Q: How does the starting minibinder sit on its target, an ATPase from Bacillales?

Target: MVDVFTEITINCPREQVSEYAANPDKAPEWYVNINSAEWQTPKPLQVGSKIAFKANFLGRQLAYVYEVTEFSPGHKLVMRTANGPFPMETTYTWDSGGSSRTTRMTLRNKGNPAGFSMIFSPFMSLMMKRANQKDLNKVKLIMETRL

Starting design: SIEEVKFVTRVFLEQLRKLIKVYKKLLKAYKKAGPGSKKGKKLKKQLKEITQAIINHILMYKEFLVDEANN

Predicted structure:
């Protein structure tokens, strides 16, 4: 119903970008709406890991649990939640951006808004695209100002 | 940008008009069925749900406008 794809080129090597962006403990630093992350399963990150996020949505705090369904360190991370604003699957990929010092990072968010909210799916997609672009811009800023 | 605001506003208003049309149909059916009937109780729940959906999407649009105004 909603399928939003966002990408960015980051002037930072892939291993560094992926290590940062895939770390749930770092999510509050670059997702403007995430306040905290709490591990419900032992570290390190792997398929089956569960992380409870606390986030702001439309002026309210929500808590939802993401579960890792696919993980290829340095390359891909897939997570799903049955709750949050609505059920969602989030996919990150990291690739070479044309050199060993550049990364292409992608973020794909798929969701299925329920009930009457389905009528707003086109509008919700626009707002998600805008928010996801801002989140990726933050990763870029953080990675490119590390030295 | 002005062009992005116009586009987003058009999409928002189009979707909002669809929800308001559904709301009006539900309200008319609710009044006809009566609030104490089995059908009326179901319609009251649907009215509550659609009202919350409308509010949430208006709040999303408000946040968009505030963000654009701060650029």
């Amino acid at each position: 119903m909603v399928d939003v794809f966002t990408e960015i080129t980051i002037n930072c090597p892939r291993e560094q970008v992926s290590e940062y962006a895939a770390n749930p403990d770092k999510a509050p630093e670059w997702y403007v709406n995430i306040n905290s992350a709490e591990w419900q399963t032992p570290k390190p990150l792997q398929v089956g890991s569960k992380i409870a996020f606390k986030a702001n949505f439309l002026g309210r705090q929500l808590a939802y649990v993401y579960e890792v369904t696919e993980f290829s360190p340095g390359h891909k991370l897939v997570m799903r939640t049955a709750n949050g604003p609505f059920p969602m699957e989030t996919t990150y990929t990291w690739d070479s951006g044309g050199s060993s010092r550049t990364t292409r990072m992608t973020l794909r968010n798929k969701g299925n808004p329920a009930g009457f909210s389905m009528i707003f799916s086109p509008f919700m997609s626009l707002m998600m695209k805008r928010a996801n672009q801002k989140d990726l811009n933050k990763v870029k800023l953080i990675m490119e100002t590390r030295l | 940008s002005i062009e992005e605001v116009k586009f987003v506003t058009r999409v928002f208003l189009e979707q909002l008009r669809k929800l308001i049309k559904v709301y009006k149909k539900l309200l008319k059916a609710y009044k006809k069925a009566g609030p104490g009937s089995k059908k009326g109780k179901k319609l009251k729940k649907q009215l509550k749900e659609i009202t919350q959906a409308i509010i949430n999407h208006i709040l999303m649009y408000k946040e968009f406008l505030v963000d654009e105004a701060n650029n």

A: Its two helices lie against a largely hydrophobic, helical stretch of the target. Binder V22, L26, Q46 and I50 gather around target F116. In the middle, binder V8, V11, F12, H57, M60 and Y61 surround target F123, while the second helix also reaches target loop residue L58. At the far end, binder E4, D67 and E68 form salt bridges with target R130, and D67 also pairs with target K134.

These structures are computed, and each mutation's effect is inferred from the predicted interface rather than measured. Each round starts from the parent, the best design so far.

Q: Does V8F reduce the binder's predicted affinity?

A: No, affinity seems to increase, and this becomes the parent. On the first helix, valine touches target F123, L126 and M127. Phenylalanine keeps those neighbors and reaches R130 too, so the larger ring probably covers the patch more fully. Binder M60 also gains target F120, and binder E63 hydrogen-bonds to the backbone of target L58, although binder H57 loses target M124.

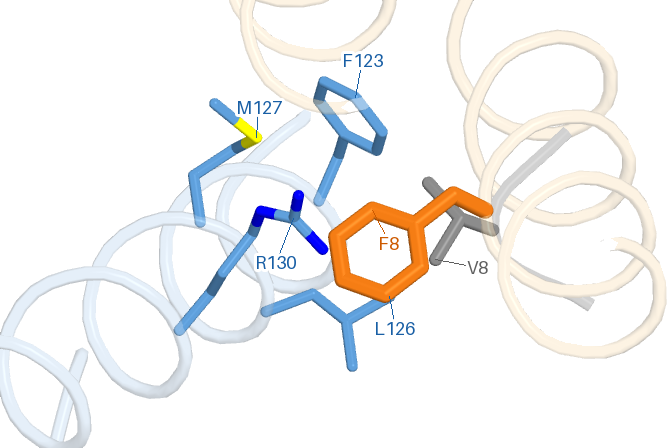
V8F beside target F123, L126, M127 and R130, with the old side chain gray, the new one orange and target residues blue. Each close-up shows one of several predicted models, with close polar atoms joined by dashes; the discussion ignores those that don't recur across predictions.

Q: Would E4S+L26P be a step backward?

A: Yes, predicted binding worsens sharply. Serine gives up the salt bridge to target R130, and proline loses leucine's contact with target F116. Proline may also disturb the first helix, but this round cannot separate the two effects.

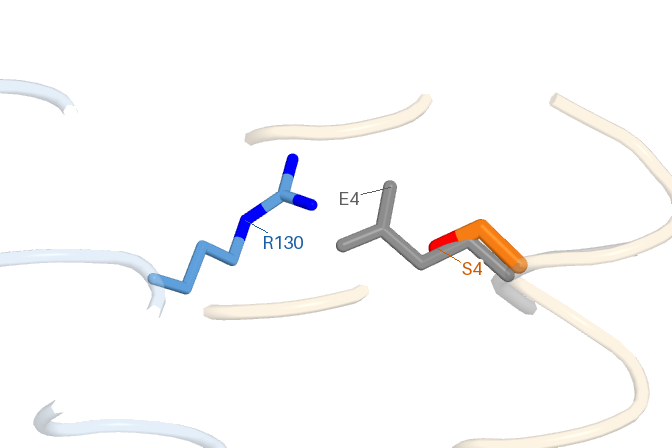
E4S beside target R130.

Q: Is the A53S+N56L variant expected to bind worse?

A: Yes, worse. On the second helix, position 53 trades contact with target F116 for a hydrogen bond to the backbone of target M118, and position 56 moves from target L58 to F57 and M124. Binder F8 loses target F123. The new contacts apparently do not repay the disturbed packing.

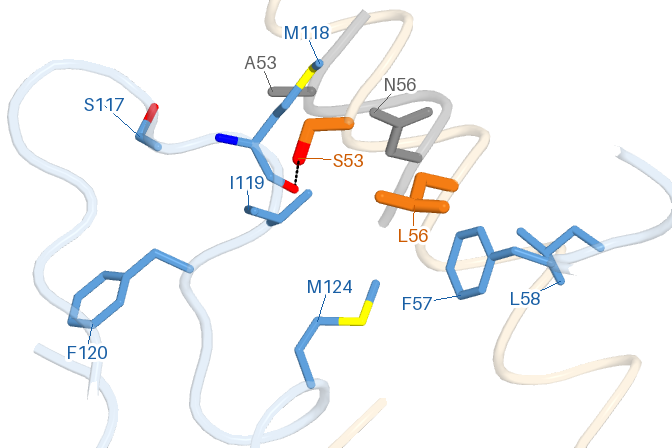
A53S+N56L among target F57, L58, M118 and M124.

Q: If the binder carried Q46D+D67W, would binding get stronger?

A: No, it is predicted to weaken greatly. In the parent, Q46 rests against target F116 and D67 pairs with target R130 and K134. The variant cannot be placed reliably, so its contacts are unknown. Adding charge beside a ring and removing it beside basic residues could both hurt.

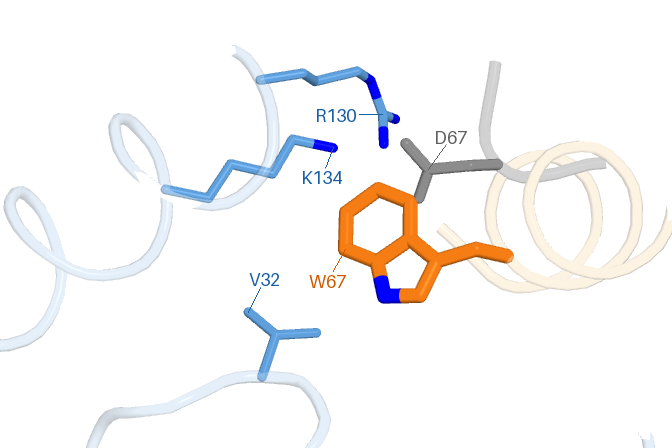
D67W with target V32, R130 and K134.

Q: Verdict on M60E?

A: Strongly detrimental, by prediction. Methionine extends from the second helix among target F57, L58, F120, F123 and M124, whereas glutamate keeps only F123. This greasy pocket probably offers a carboxylate nothing to replace the water it must shed.

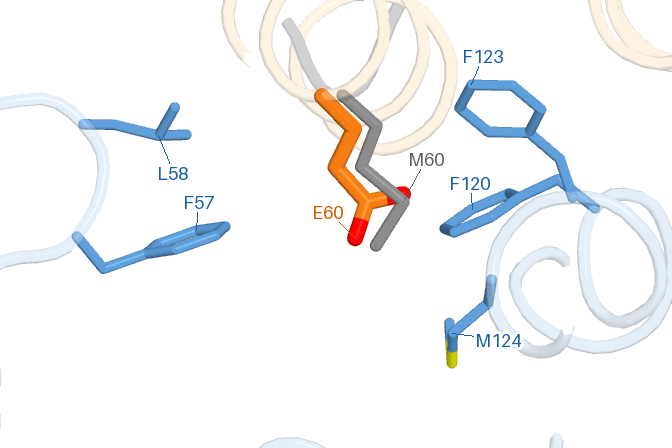
M60E among target F57, L58, F120, F123 and M124.

Q: Does N56F+F64E reduce affinity?

A: Yes, predicted affinity falls steeply. Position 56 leaves target L58 for P85, M124 and M128. Position 64 exchanges packing against target M127 and R130 for salt bridges to R130 and K134. The whole binder shifts, and its E4, F7 and V11 lose contacts, so attractive new pairings seem to come at the expense of the wider fit.

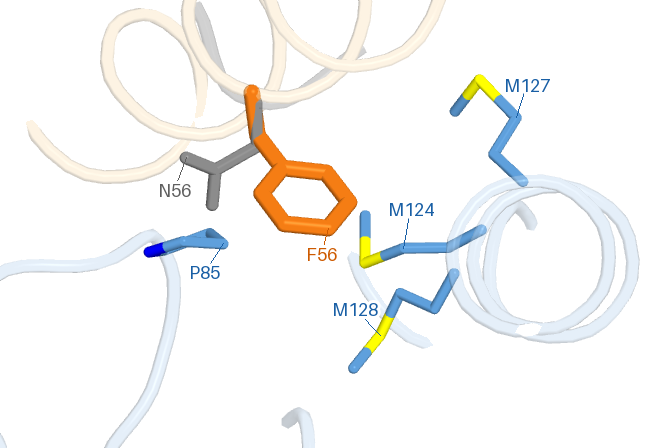
N56F near target P85, M124, M127 and M128, with the old binder laid onto the new pose.

Q: Would N56I be a step backward?

A: No, in the prediction it is more like standing still, and the parent stays. Isoleucine keeps target L58 and adds F57 and I119, but binder F8 loses target F123 and binder Q15 changes partners. Gains and losses may cancel.

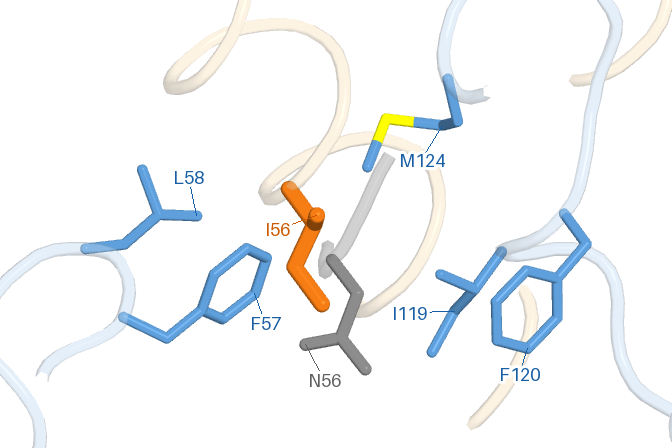
N56I beside target F57, L58 and I119.

Q: Is the E4N variant going to bind worse?

A: No, about equally by prediction, so E4 stays. Asparagine only grazes target R130, which suggests that this salt bridge near the start of the first helix contributes little. That makes L26P the likelier culprit in E4S+L26P.

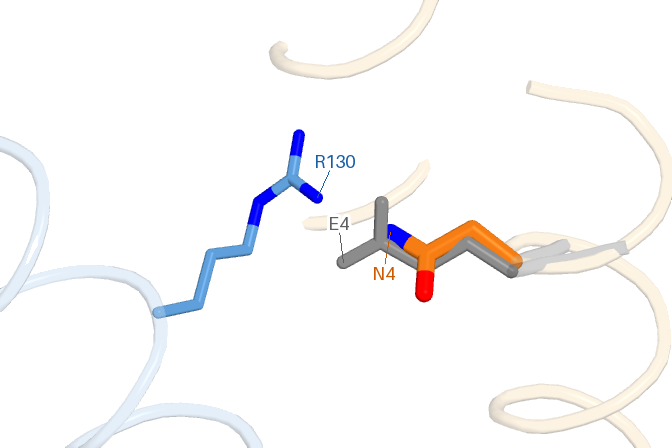
E4N beside target R130.

Q: With Q15V+E68Y, would binding get stronger?

A: No, it is expected to weaken instead. Position 15 goes from touching target F120 and P122 to I119 and F120, while tyrosine at 68 gives up the salt bridge to target R130. Binder L19, A53 and M60 also lose contacts. Either mutation could be responsible.

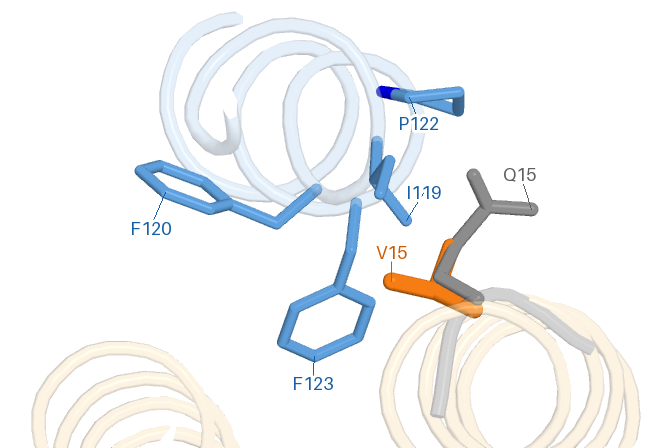
Q15V among target I119, F120, P122 and F123.

Q: Verdict on H57W?

A: Highly detrimental in the prediction. This second-helix histidine lies against target F120 and F123. With tryptophan, no trustworthy arrangement of the complex emerges, so there are no new contacts to read. The double ring may be too bulky for so central a position.

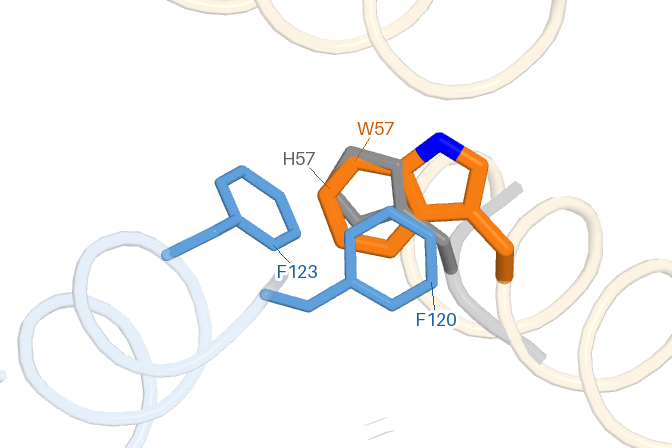
H57W beside target F120 and F123.

Q: Does F7Q+E49M reduce affinity?

A: Yes, modelled affinity drops a long way. Position 7 still touches target L126 and position 49 still touches target F116, though binder A53 loses F116. The contacts hardly explain so large a fall. Polar glutamine may cover a leucine less well than phenylalanine does, but its effect is not isolated.

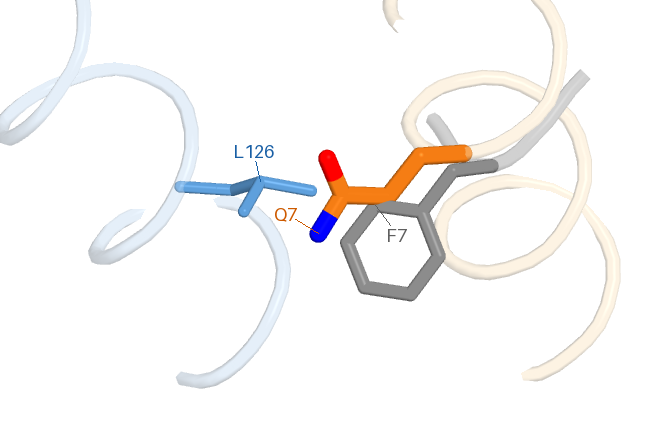
F7Q beside target L126.

Q: Would K18F be a step backward?

A: Yes, predicted binding worsens. Lysine on the first helix only brushes target I119, while phenylalanine settles against it, and binder Q15 gains a hydrogen bond to the backbone of target F123. These look like gains, so the contacts leave the result unexplained.

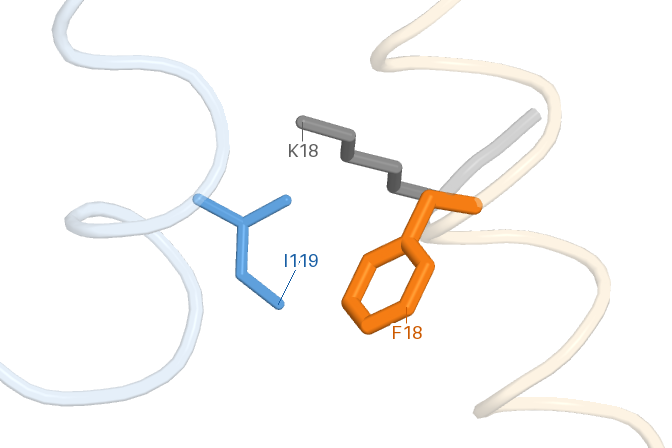
K18F beside target I119.

Q: Is the E4Q+N71R variant expected to bind worse?

A: No, about equally, and the parent is kept. Glutamine loses the salt bridge to target R130, and arginine at the binder's tail puts a positive charge near that same residue. Both positions may be exposed enough for water to soften such changes.

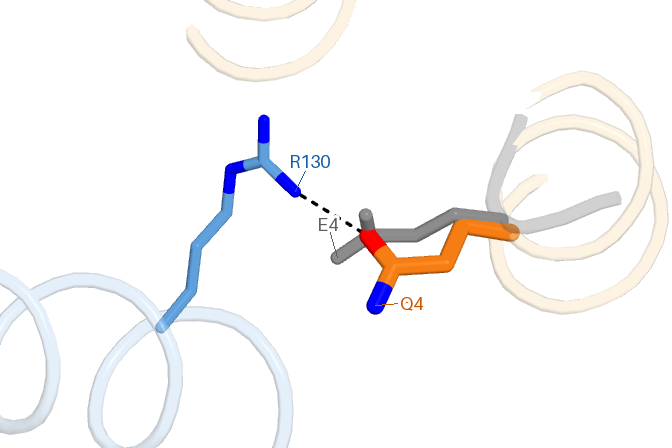
E4Q beside target R130.

Q: If the binder carried E63L+F64E, would binding get stronger?

A: No, it is predicted to be far weaker, and the binder's placement becomes uncertain. Leucine cannot make E63's side-chain hydrogen bond to the backbone of target L58, and F64E removes the ring lying against target M127 and R130. Both variants containing F64E fare badly, which casts suspicion on it without isolating it.

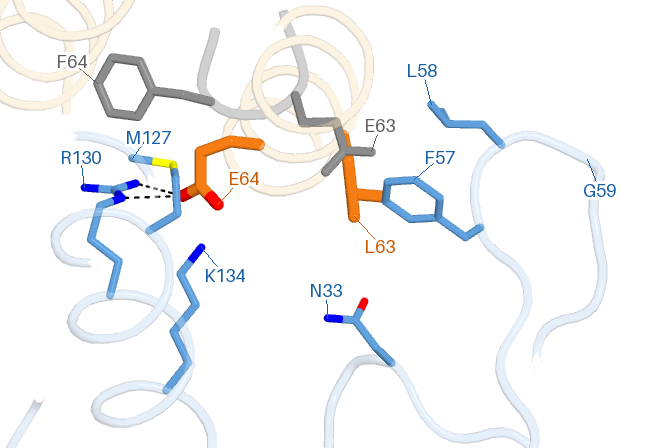
E63L+F64E with target L58, M127, R130 and K134.

Q: Verdict on E49W?

A: Detrimental, as computed. Both side chains reach from the second helix to target F116, but with tryptophan, binder F8 loses target F123 and binder Q15 and L19 lose target F120. Despite new contacts with target S121 and M124, the bulk may nudge the first helix out of its fit.

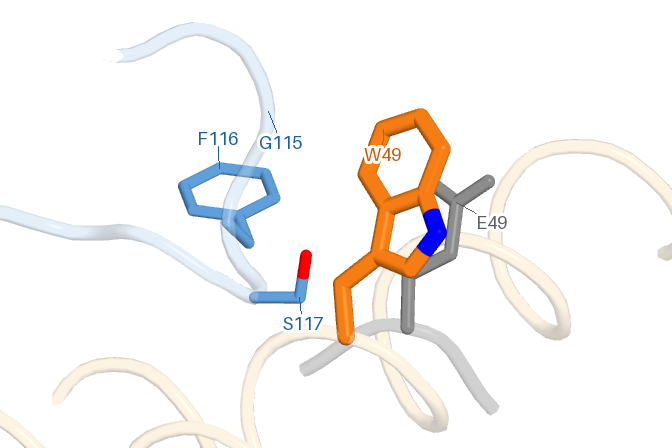
E49W beside target G115, F116 and S117.

Q: Does N71E reduce affinity?

A: No, predicted affinity seems steady, and the mutation is not kept. Asparagine scarcely reaches target R130 and K134, whereas glutamate forms salt bridges with both. Binder D67 already pairs with them, so another acid on a probably mobile tail may add little.

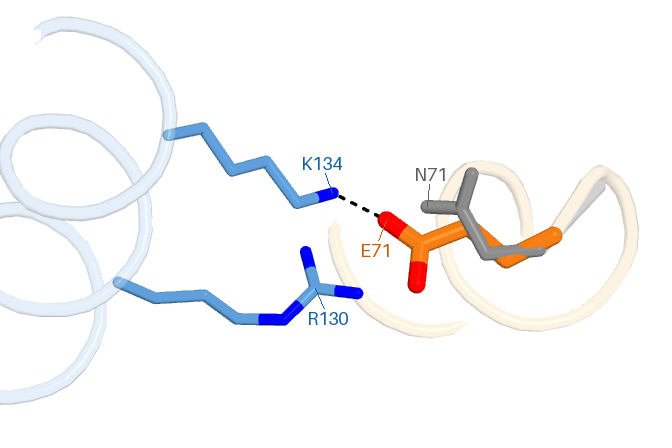
N71E beside target R130 and K134.

Q: Would E4W+Q46H be a step backward?

A: Yes, a large one in the prediction. Tryptophan loses the salt bridge to target R130 and finds no stable partner, while histidine keeps glutamine's contact with target F116. Since E4N loses that bridge harmlessly, the contacts do not account for the drop.

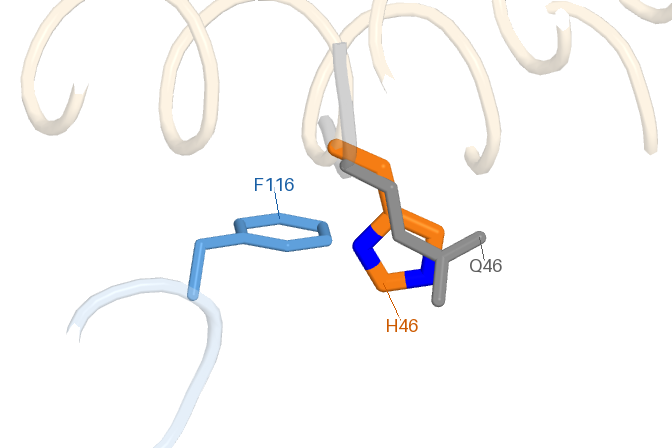
Q46H beside target F116.

Q: Is the I50N variant going to bind worse?

A: Yes, worse by prediction. Isoleucine on the second helix sits against target F116, but asparagine only skims target I119, and binder Q15 and L19 lose target F120. A polar amide is probably a poor replacement for hydrocarbon beside that aromatic ring.

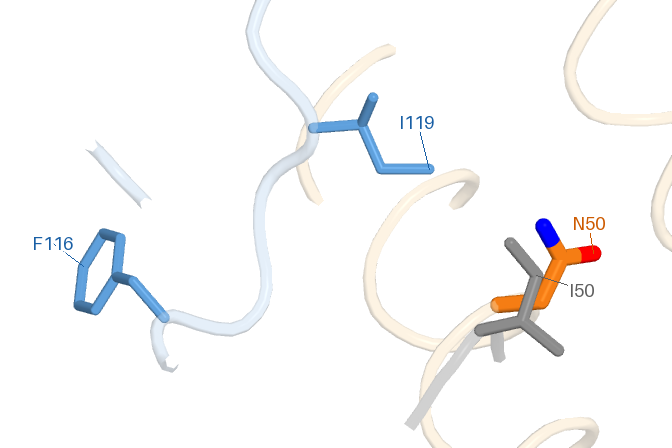
I50N beside target F116 and I119.

Q: If the binder carried Q15S+H57L, would binding get stronger?

A: Yes, it is predicted to get stronger, and this becomes the parent. Serine keeps target F120 but lets go of P122, leucine retains histidine's contacts with target F120 and F123, and binder K18 now rests on target I119. Leucine plausibly suits those rings better than polar histidine, and a smaller residue at 15 may let the helices settle. The credit belongs to the pair.

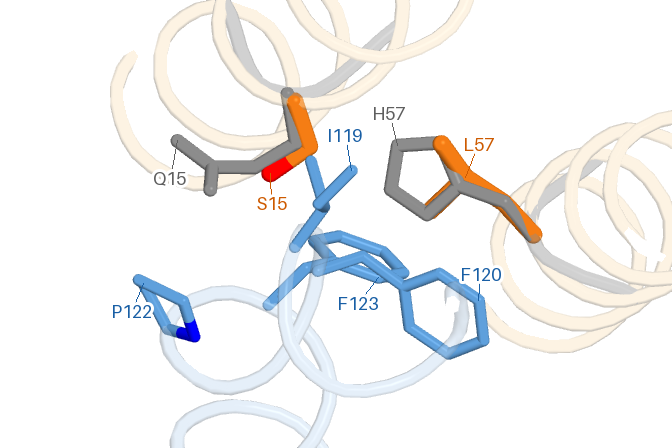
Q15S+H57L among target I119, F120, P122 and F123.

Q: Which design is best overall?

A: The one carrying V8F+Q15S+H57L. It is predicted to bind far better than the start, with a confidently modelled interface.

Final design: SIEEVKFFTRVFLESLRKLIKVYKKLLKAYKKAGPGSKKGKKLKKQLKEITQAIINLILMYKEFLVDEANN

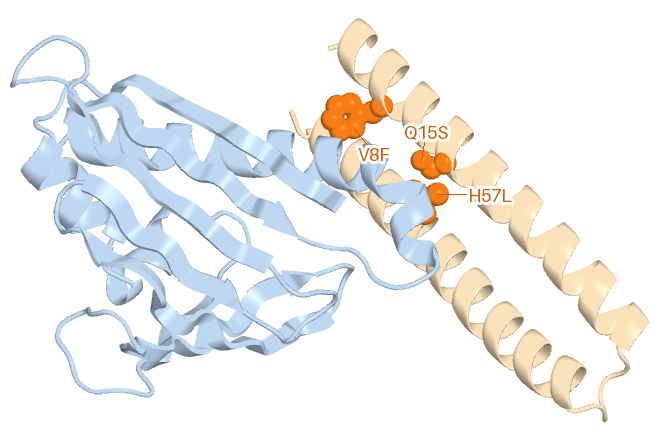
The final complex, with the target pale blue, the binder pale orange and the side chains changed by V8F+Q15S+H57L as orange spheres.

Q: What does this target want from a binder?

A: The predictions favor well-fitted hydrophobic cover for target F120, F123, L126 and M127. On the binder, that means phenylalanine at 8, methionine at 60, and leucine at 57 together with serine at 15. Isoleucine at 50 suits target F116. Keeping binder F7, L26 and F64 also looks prudent, as does keeping E63 by the target loop and D67 and E68 by the target's basic end, though that evidence comes only from paired mutations.

They disfavor glutamate at 60, asparagine at 50, and large aromatics at 18, 49 or 57, and proline within the first helix is suspect. Salt bridges at binder positions 4 and 71 seem to matter little, so the predictions reward the fit of the hydrophobic center more than extra charge pairs at its edge.